The binder covers a mostly helical surface of the lysozyme inhibitor LprI N-terminal domain-containing protein from an unclassified Bradyrhizobium, where aromatic and sulfur-containing side chains lie among threonines and glutamines. All structures and outcomes here are predicted by models, with no experiment behind them.

Target sequence: MRQATSNAGAGSSANHRQVLSLAAGVALLAGVTTAHAQSTGIASCDDFLTKYDACVVSKVPEAQRAMYKTQIDQTRKAWVDMAKNPSTKATMDATCKQTLDATKASLTAYGCSF

Starting binder, 76 residues: QSKISLSDAFRRAMILLMKRLIDELGKKEGGEEEISELISAQADVFKNDPELLELFKETFKDKPEIVKQLEDALSN

The predicted pose of the binder on its target:
Amino acid sequence: MRQATSNAGAGSSANHRQVLSLAAGVALLAGVTTAHAQSTGIASCDDFLTKYDACVVSKVPEAQRAMYKTQIDQTRKAWVDMAKNPSTKATMDATCKQTLDATKASLTAYGCSF
Amino acid sequence: QSKISLSDAFRRAMILLMKRLIDELGKKEGGEEEISELISAQADVFKNDPELLELFKETFKDKPEIVKQLEDALSN
Repeated sequence: MRQATSNAGAGSSANHRQVLSLAAGVALLAGVTTAHAQSTGIASCDDFLTKYDACVVSKVPEAQRAMYKTQIDQTRKAWVDMAKNPSTKATMDATCKQTLDATKASLTAYGCSF
Repeated sequence: QSKISLSDAFRRAMILLMKRLIDELGKKEGGEEEISELISAQADVFKNDPELLELFKETFKDKPEIVKQLEDALSN
């Protein structure tokens, strides 16, 4: 009884649920952080990259996708870095919108939604 | 009648974004350093894409100092 009083809250089924929470956190790390990864911090720029990536997945043969994915990832990283500067970030939102509009016809010709 | 490839559409989008950012940064005090940082942040994108580099050079042919900054960043 006395050892149960000191250990019951620490070592019982309640610990099992708390461990489950930690295990869920680990599973989320493995599943979430590798997906779309990093936001640029700018919704219009994220929207462009997300739509372009979806276009690559749907239109580019599997053997050729790795090059496009590398280009997208390197570009996202570069845009994250540029968005750290507040004056650049303010300009990037309008520019990503204008860039999407300027490339929309070309990308739509490949059957992609923009 | 000839359409650019999907990768060429992406390259043009990249260059358009860079051009607009460089144009805007060039209007402000201290913008030259920010342009250098922007170009350096993008240098890895150019490293293995000579078609992107050629498009950049064509786009900035009237501003050879911008082209030189990218070439210097690629040499780093």

The binder's first helix runs from target Y52 and Y110 past W79 to T91, while its second lies along Q74, M82 and N85. Names such as W79 belong to the target unless marked otherwise, and positions always belong to the binder. Each design is made from, and compared with, the template, meaning the best design so far.

Problem: E at position 34, in the second helix, hydrogen bonds to N85 and S87. What does shortening it to D do?

Solution: The modelled interface improves, and this design becomes the template. D keeps the charge and both partners, so the contacts offer no explanation, although a shorter side chain may lose less freedom on binding.

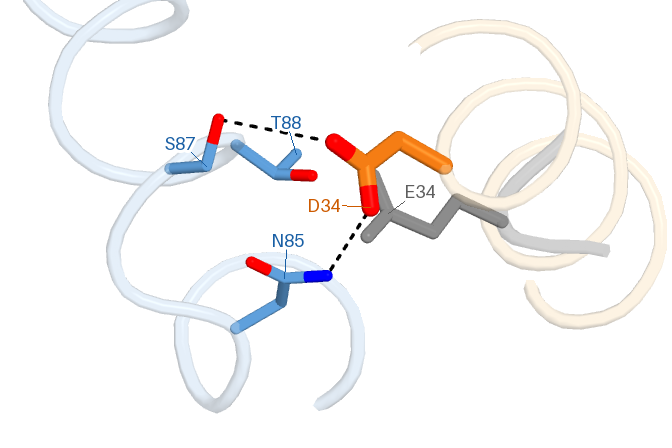
E to D at position 34, with the old side chain gray, the new one orange, and target N85, S87 and T88 blue. Throughout, dashed lines are the polar contacts of just the one model drawn; the description keeps to bonds found in a majority of the models.

Problem: In the first helix, position 6 touches Y52, C55, V56, Y68 and Y110, and position 25 touches T91. What follows from L to Q at position 6 and L to A at position 25, with D to E at position 34 beside N85 and S87?

Solution: A large predicted loss, so the template stays. Q touches only Y110, A has no lasting contact, and E bonds to T88 instead. Reduced nonpolar packing may add to the cost of undoing the earlier gain.

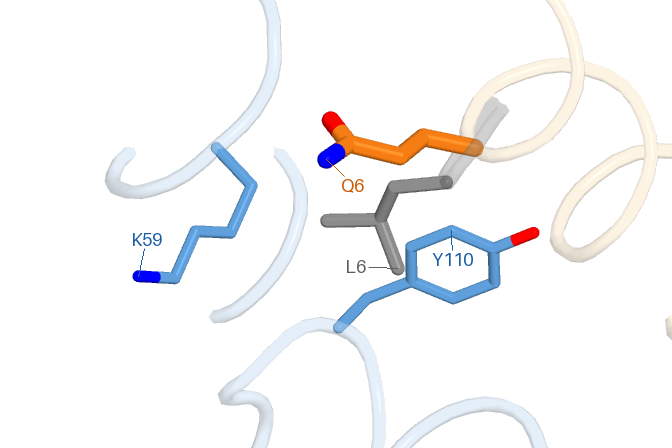
L to Q at position 6 near target K59 and Y110, with the old binder overlaid on the new pose.

Problem: The second helix rests a valine against Q74. How does V to F at position 45 fare there?

Solution: This design is expected to be a much weaker binder and is dropped. The ring lies against Q71, and binder A41 loses M82, suggesting that the bulk disturbs the seating of the helix.

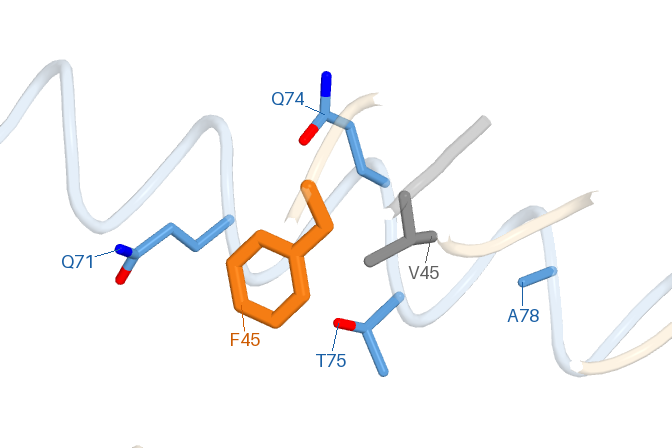
V to F at position 45, with target Q71, Q74, T75 and A78.

Problem: First-helix position 17 touches W79, T95, C96 and T99, loop position 28 bonds to T91, and second-helix position 41 touches M82. What about L to E at position 17, K to V at position 28 and A to E at position 41?

Solution: The modelled interface deteriorates sharply, and the template stands. The binder cannot be placed reliably, so its contacts are unknown. Burying a charge beside W79 is a plausible cause, though no substitution is isolated.

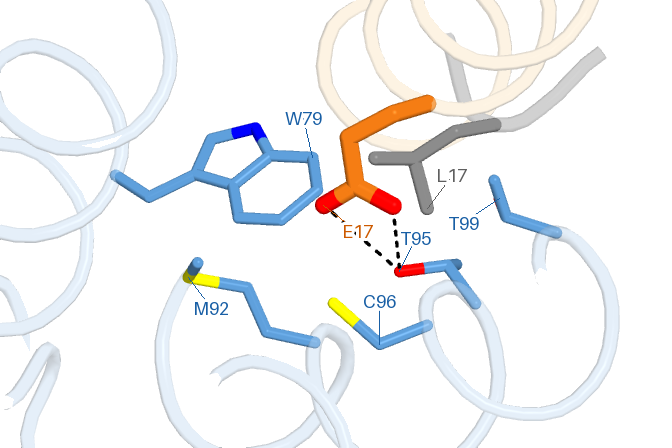
L to E at position 17, with target W79, M92, T95, C96 and T99.

Problem: The backbone at loop position 4 bonds to Y110, and position 48 in the second helix grazes Q74. What comes of I to V at position 4 with N to L at position 48?

Solution: A predicted loss, and neither is kept. The backbone bond survives and the new leucine settles against Q74, but binder L6 loses Y68 and binder F10 loses L49. Those losses may outweigh the added contact.

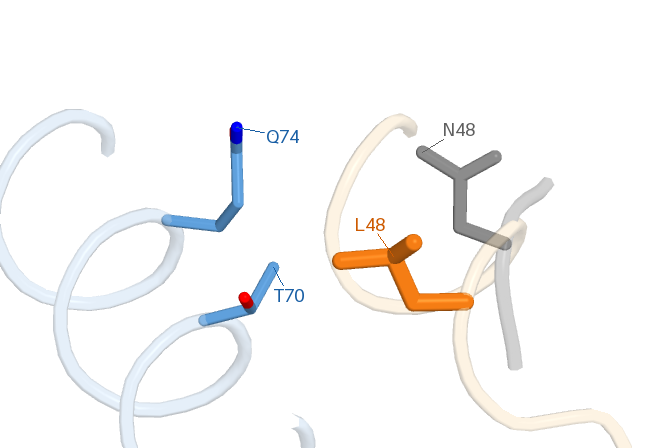
N to L at position 48, with target T70 and Q74.

Problem: Consider L to M at position 6, among Y52, C55, V56, Y68 and Y110, plus A to N at position 13, where the first helix meets F48 and T103. How does the interface respond?

Solution: It deteriorates in the model, leaving the template unchanged. M touches C55, V60 and Y110, while N leaves F48 and hydrogen bonds to Y52, T103 and S106. New hydrogen bonds may not repay the cost of stripping water from an amide, though the methionine could also be responsible.

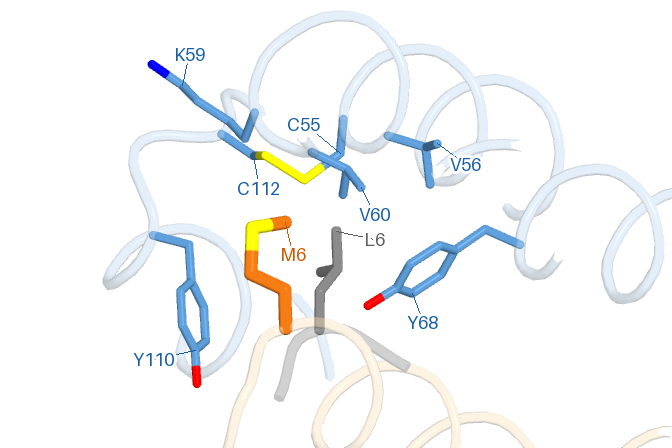
L to M at position 6, with target C55, V56, V60, Y68 and Y110.

Problem: Position 20 in the first helix touches T95 and Q98 and bonds to the Q98 backbone. What happens with R to P at position 20, alongside D to E at position 34, the partner of N85 and S87?

Solution: A weaker binder is expected, and both are discarded. P hardly reaches T95, E bonds only to S87, and binder A13 and L17 lose contacts. Proline lacks a backbone hydrogen bond donor and probably distorts the helix, while E is already the less favored option at position 34.

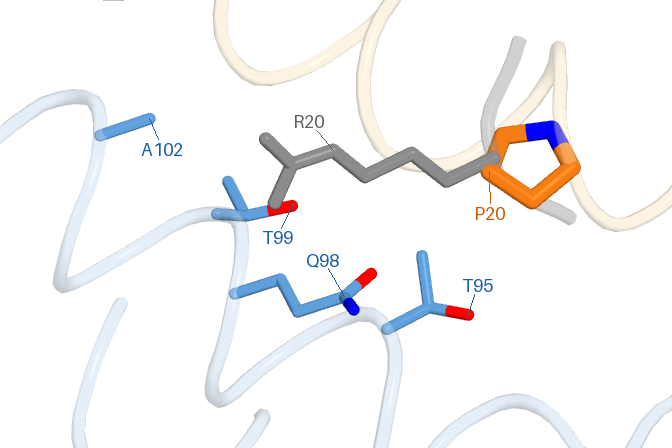
R to P at position 20, with target T95, Q98, T99 and A102.

Problem: What does L to R at position 6 do alone, given the leucine's contacts with Y52, C55, V56, Y68 and Y110?

Solution: The prediction is about level, and the template keeps L. R touches only Y110, but the binder shifts so that its F10 gains C55 and V56 while losing L49 and T75. The ring may be covering for the missing leucine.

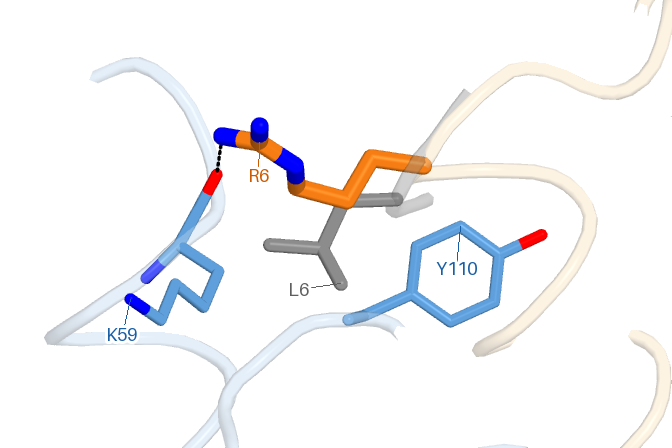
L to R at position 6 near target K59 and Y110, with the old binder overlaid on the new pose.

Problem: A leucine in the first helix lies against W79, T95, C96 and T99. What is the effect of this substitution, L to F at position 17?

Solution: A predicted gain, and F enters the template. It retains all four partners and adds M82 and M92. The larger ring appears to fill a mostly nonpolar hollow that leucine only partly occupies.

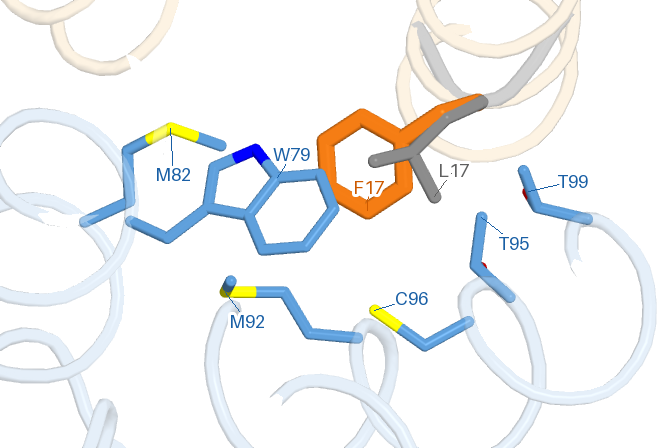
L to F at position 17, with target W79, M82, M92, T95, C96 and T99.

Problem: First-helix position 7 touches Y68 and bonds to Q71, while second-helix position 42 touches M82. Where do S to R at position 7 and Q to M at position 42 lead?

Solution: The design is expected to be a stronger binder, and both carry forward. R gives up the Q71 bond but lies along M67 and Y68, M stays against M82, and binder L25 gains T88. Either substitution could supply better nonpolar packing.

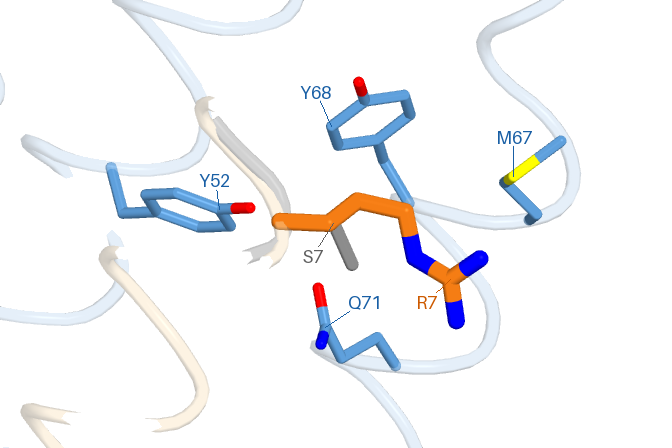
S to R at position 7, with target Y52, M67, Y68 and Q71.

Problem: Take K to P at position 3 and S to A at position 5 in the opening loop, with V to L at position 67 in the fourth helix. Of the old residues, only the serine even brushes the target, at Y110. What changes?

Solution: Little, by prediction, and the template stays. P meets Y68 through packing and a backbone bond, and A rests on Y110, but binder I4 loses its bond to Y110. The gains and the loss may cancel.

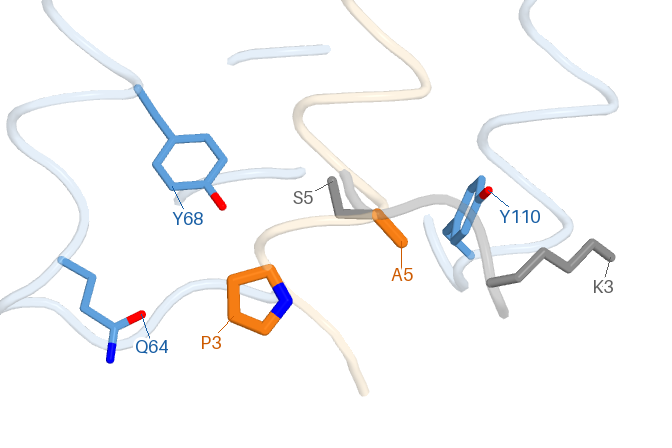
K to P at position 3 and S to A at position 5 near target Q64, Y68 and Y110, with the old binder overlaid on the new pose.

Problem: Loop position 2 has no regular partner, while first-helix position 10 touches F48, L49, Y52, Q71 and T75. How do S to I at position 2 and F to M at position 10 fare?

Solution: The modelled interface deteriorates, and neither is retained. I finds no partner, M misses L49, and binder M14 loses F48 and W79. Removing the ring is the likelier cause, since it may also brace neighboring side chains.

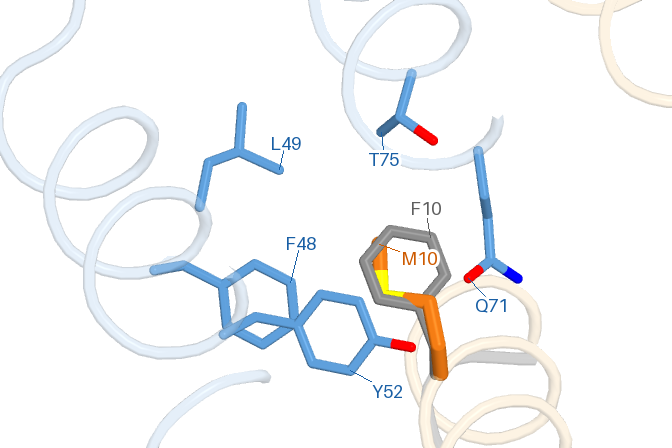
F to M at position 10, with target F48, L49, Y52, Q71 and T75.

Problem: The template's arginine both touches and hydrogen bonds to Q98. What follows from R to T at position 20?

Solution: Predicted binding is essentially unchanged, so R remains. T rests against T95 instead, which suggests that the Q98 bond is replaceable.

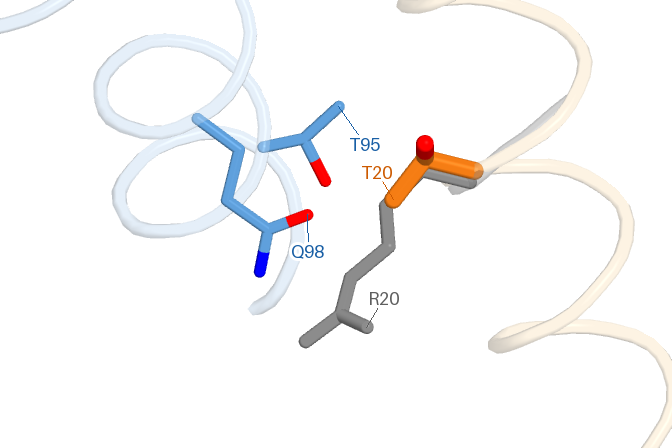
R to T at position 20, with target T95 and Q98.

Problem: Position 5 grazes Y110, first-helix position 21 touches T88, T91 and M92, and position 41 touches M82. What about S to I at position 5, L to Y at position 21 and A to E at position 41?

Solution: Together they bring a predicted loss and are set aside. I contacts Y110, Y trades T88 for M82, and E sits near the similarly negative D81. Repulsion may contribute, as may binder F10 losing L49 and T75.

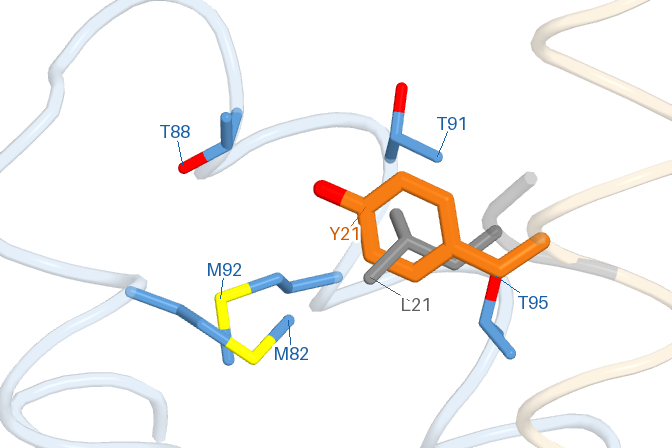
L to Y at position 21, with target M82, T88, T91, M92 and T95.

Problem: Loop positions 3 and 28 now lack lasting contacts, and second-helix position 38 touches M82. What results from K to P at position 3, K to Q at position 28 and L to A at position 38?

Solution: The modelled interface improves, and all three join the template. Q hydrogen bonds to T91, A still reaches M82, and P has no steady partner. The new bond may help, but its share cannot be separated from the others.

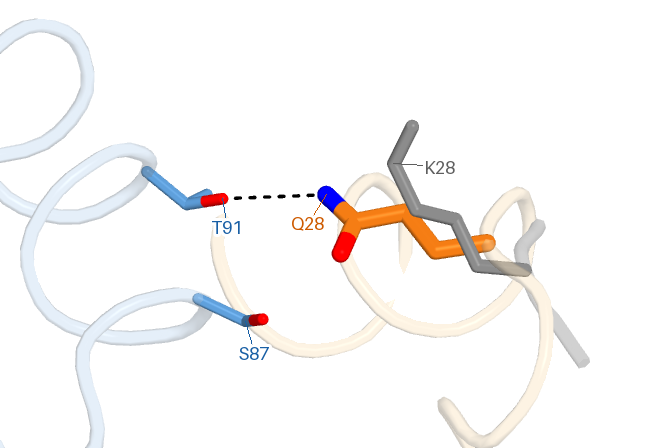
K to Q at position 28, with target S87 and T91.

Problem: An aspartate in the second helix only skims Q74. What does D to S at position 44 do there?

Solution: The prediction hardly moves, and D stays. S is just as loosely engaged with Q74, so this position seems peripheral.

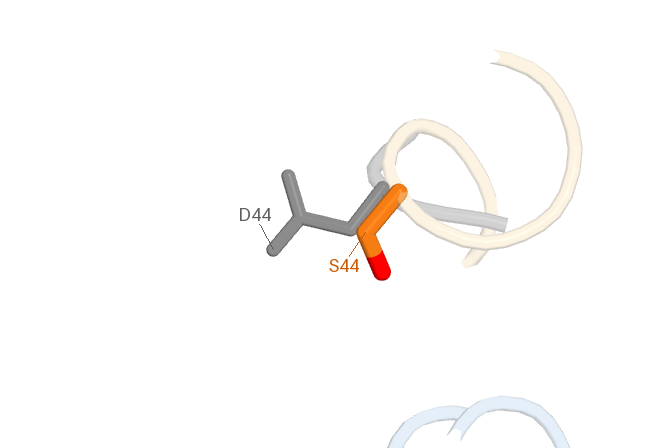
D to S at position 44, with no target residue near enough to draw.

Problem: How does A to N at position 41 fare, where the alanine rests on M82?

Solution: Similar binding is expected, and the template keeps A. N touches both D81 and M82, so there appears to be room for a somewhat larger, neutral side chain, without evident benefit.

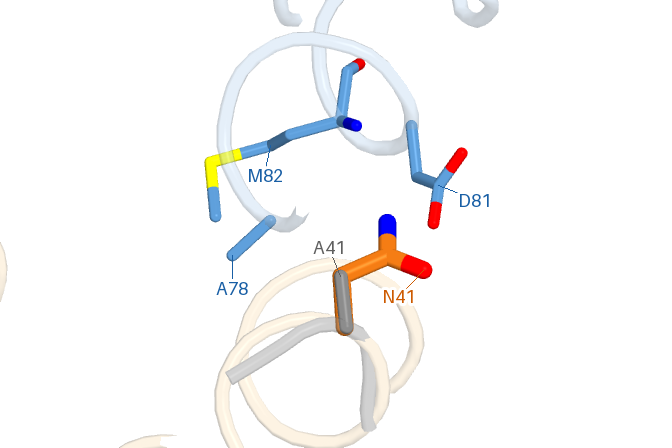
A to N at position 41, with target A78, D81 and M82.

Problem: Position 17 touches W79, M82, M92, T95 and C96, position 25 touches T88, and loop position 49 grazes Q71. What comes of F to L at position 17, L to A at position 25 and D to K at position 49?

Solution: The predicted loss is large, and none is kept. L holds only W79 and T95, A leaves T88, and K merely brushes Q71 and Q74. Reopening the hollow beside W79 probably matters, given the earlier gain from F alone.

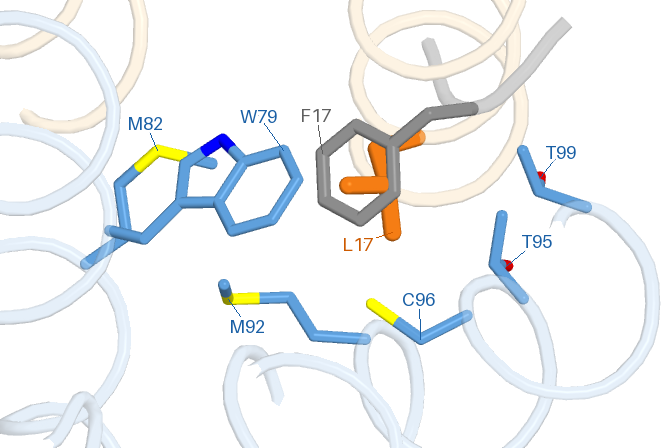
F to L at position 17, with target W79, M82, M92, T95, C96 and T99.

Problem: Position 34 bonds to N85, position 48 rests on Q74, and position 49 grazes Q71. What happens with D to Q at position 34, N to Y at position 48 and D to T at position 49?

Solution: This is expected to be a weaker binder, so the template stands. All three new residues make only glancing contact. Losing the N85 bond from position 34 and the Q74 packing from position 48 may account for it.

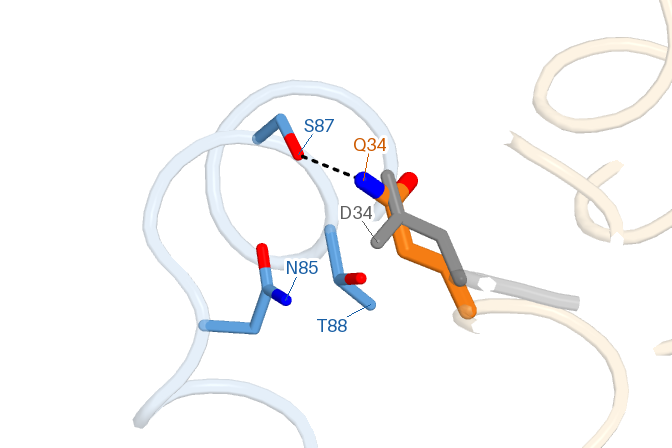
D to Q at position 34, with target N85, S87 and T88.

The best design overall carries binder P3, R7, F17, Q28, D34, A38 and M42. Its interface is modelled with confidence, and it is expected to be a much stronger binder than the start.

Final sequence: QSPISLRDAFRRAMILFMKRLIDELGKQEGGEEDISEAISAMADVFKNDPELLELFKETFKDKPEIVKQLEDALSN

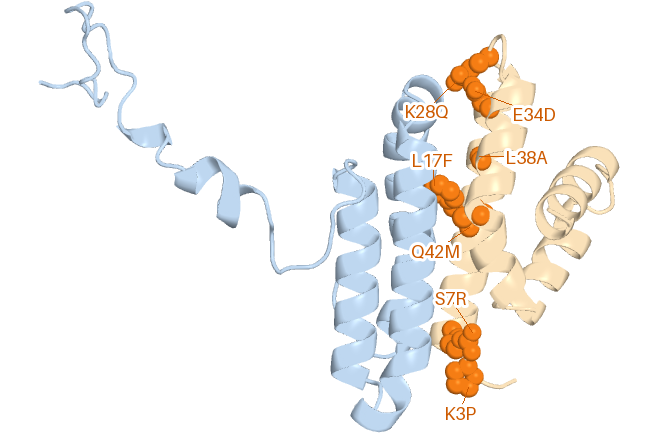
The final complex, with the target pale blue, the binder pale orange and side chains that differ from the start as orange spheres.

The predictions favor a first helix with a nonpolar face, carrying phenylalanine at position 17 against W79, M82 and M92, and probably another at position 10 against F48, L49 and Y52. Leucines at positions 6, 21 and 25, alanine at 13 and methionine at 14 complete that face, although position 6 accepts arginine with a shift in pose. Around it, they favor a short acid at position 34 by N85 and valine at position 45 by Q74. Arginine at 7 with methionine at 42 is supported only as a pair, and proline at 3, glutamine at 28 and alanine at 38 only as a group.

They disfavor a bulky ring at position 45 and, on the less direct evidence of combined substitutions, an acid at position 17 or 41 and proline at position 20. Extra contacts at the rim often bring no predicted gain, particularly when the first helix gives up packing in the same design.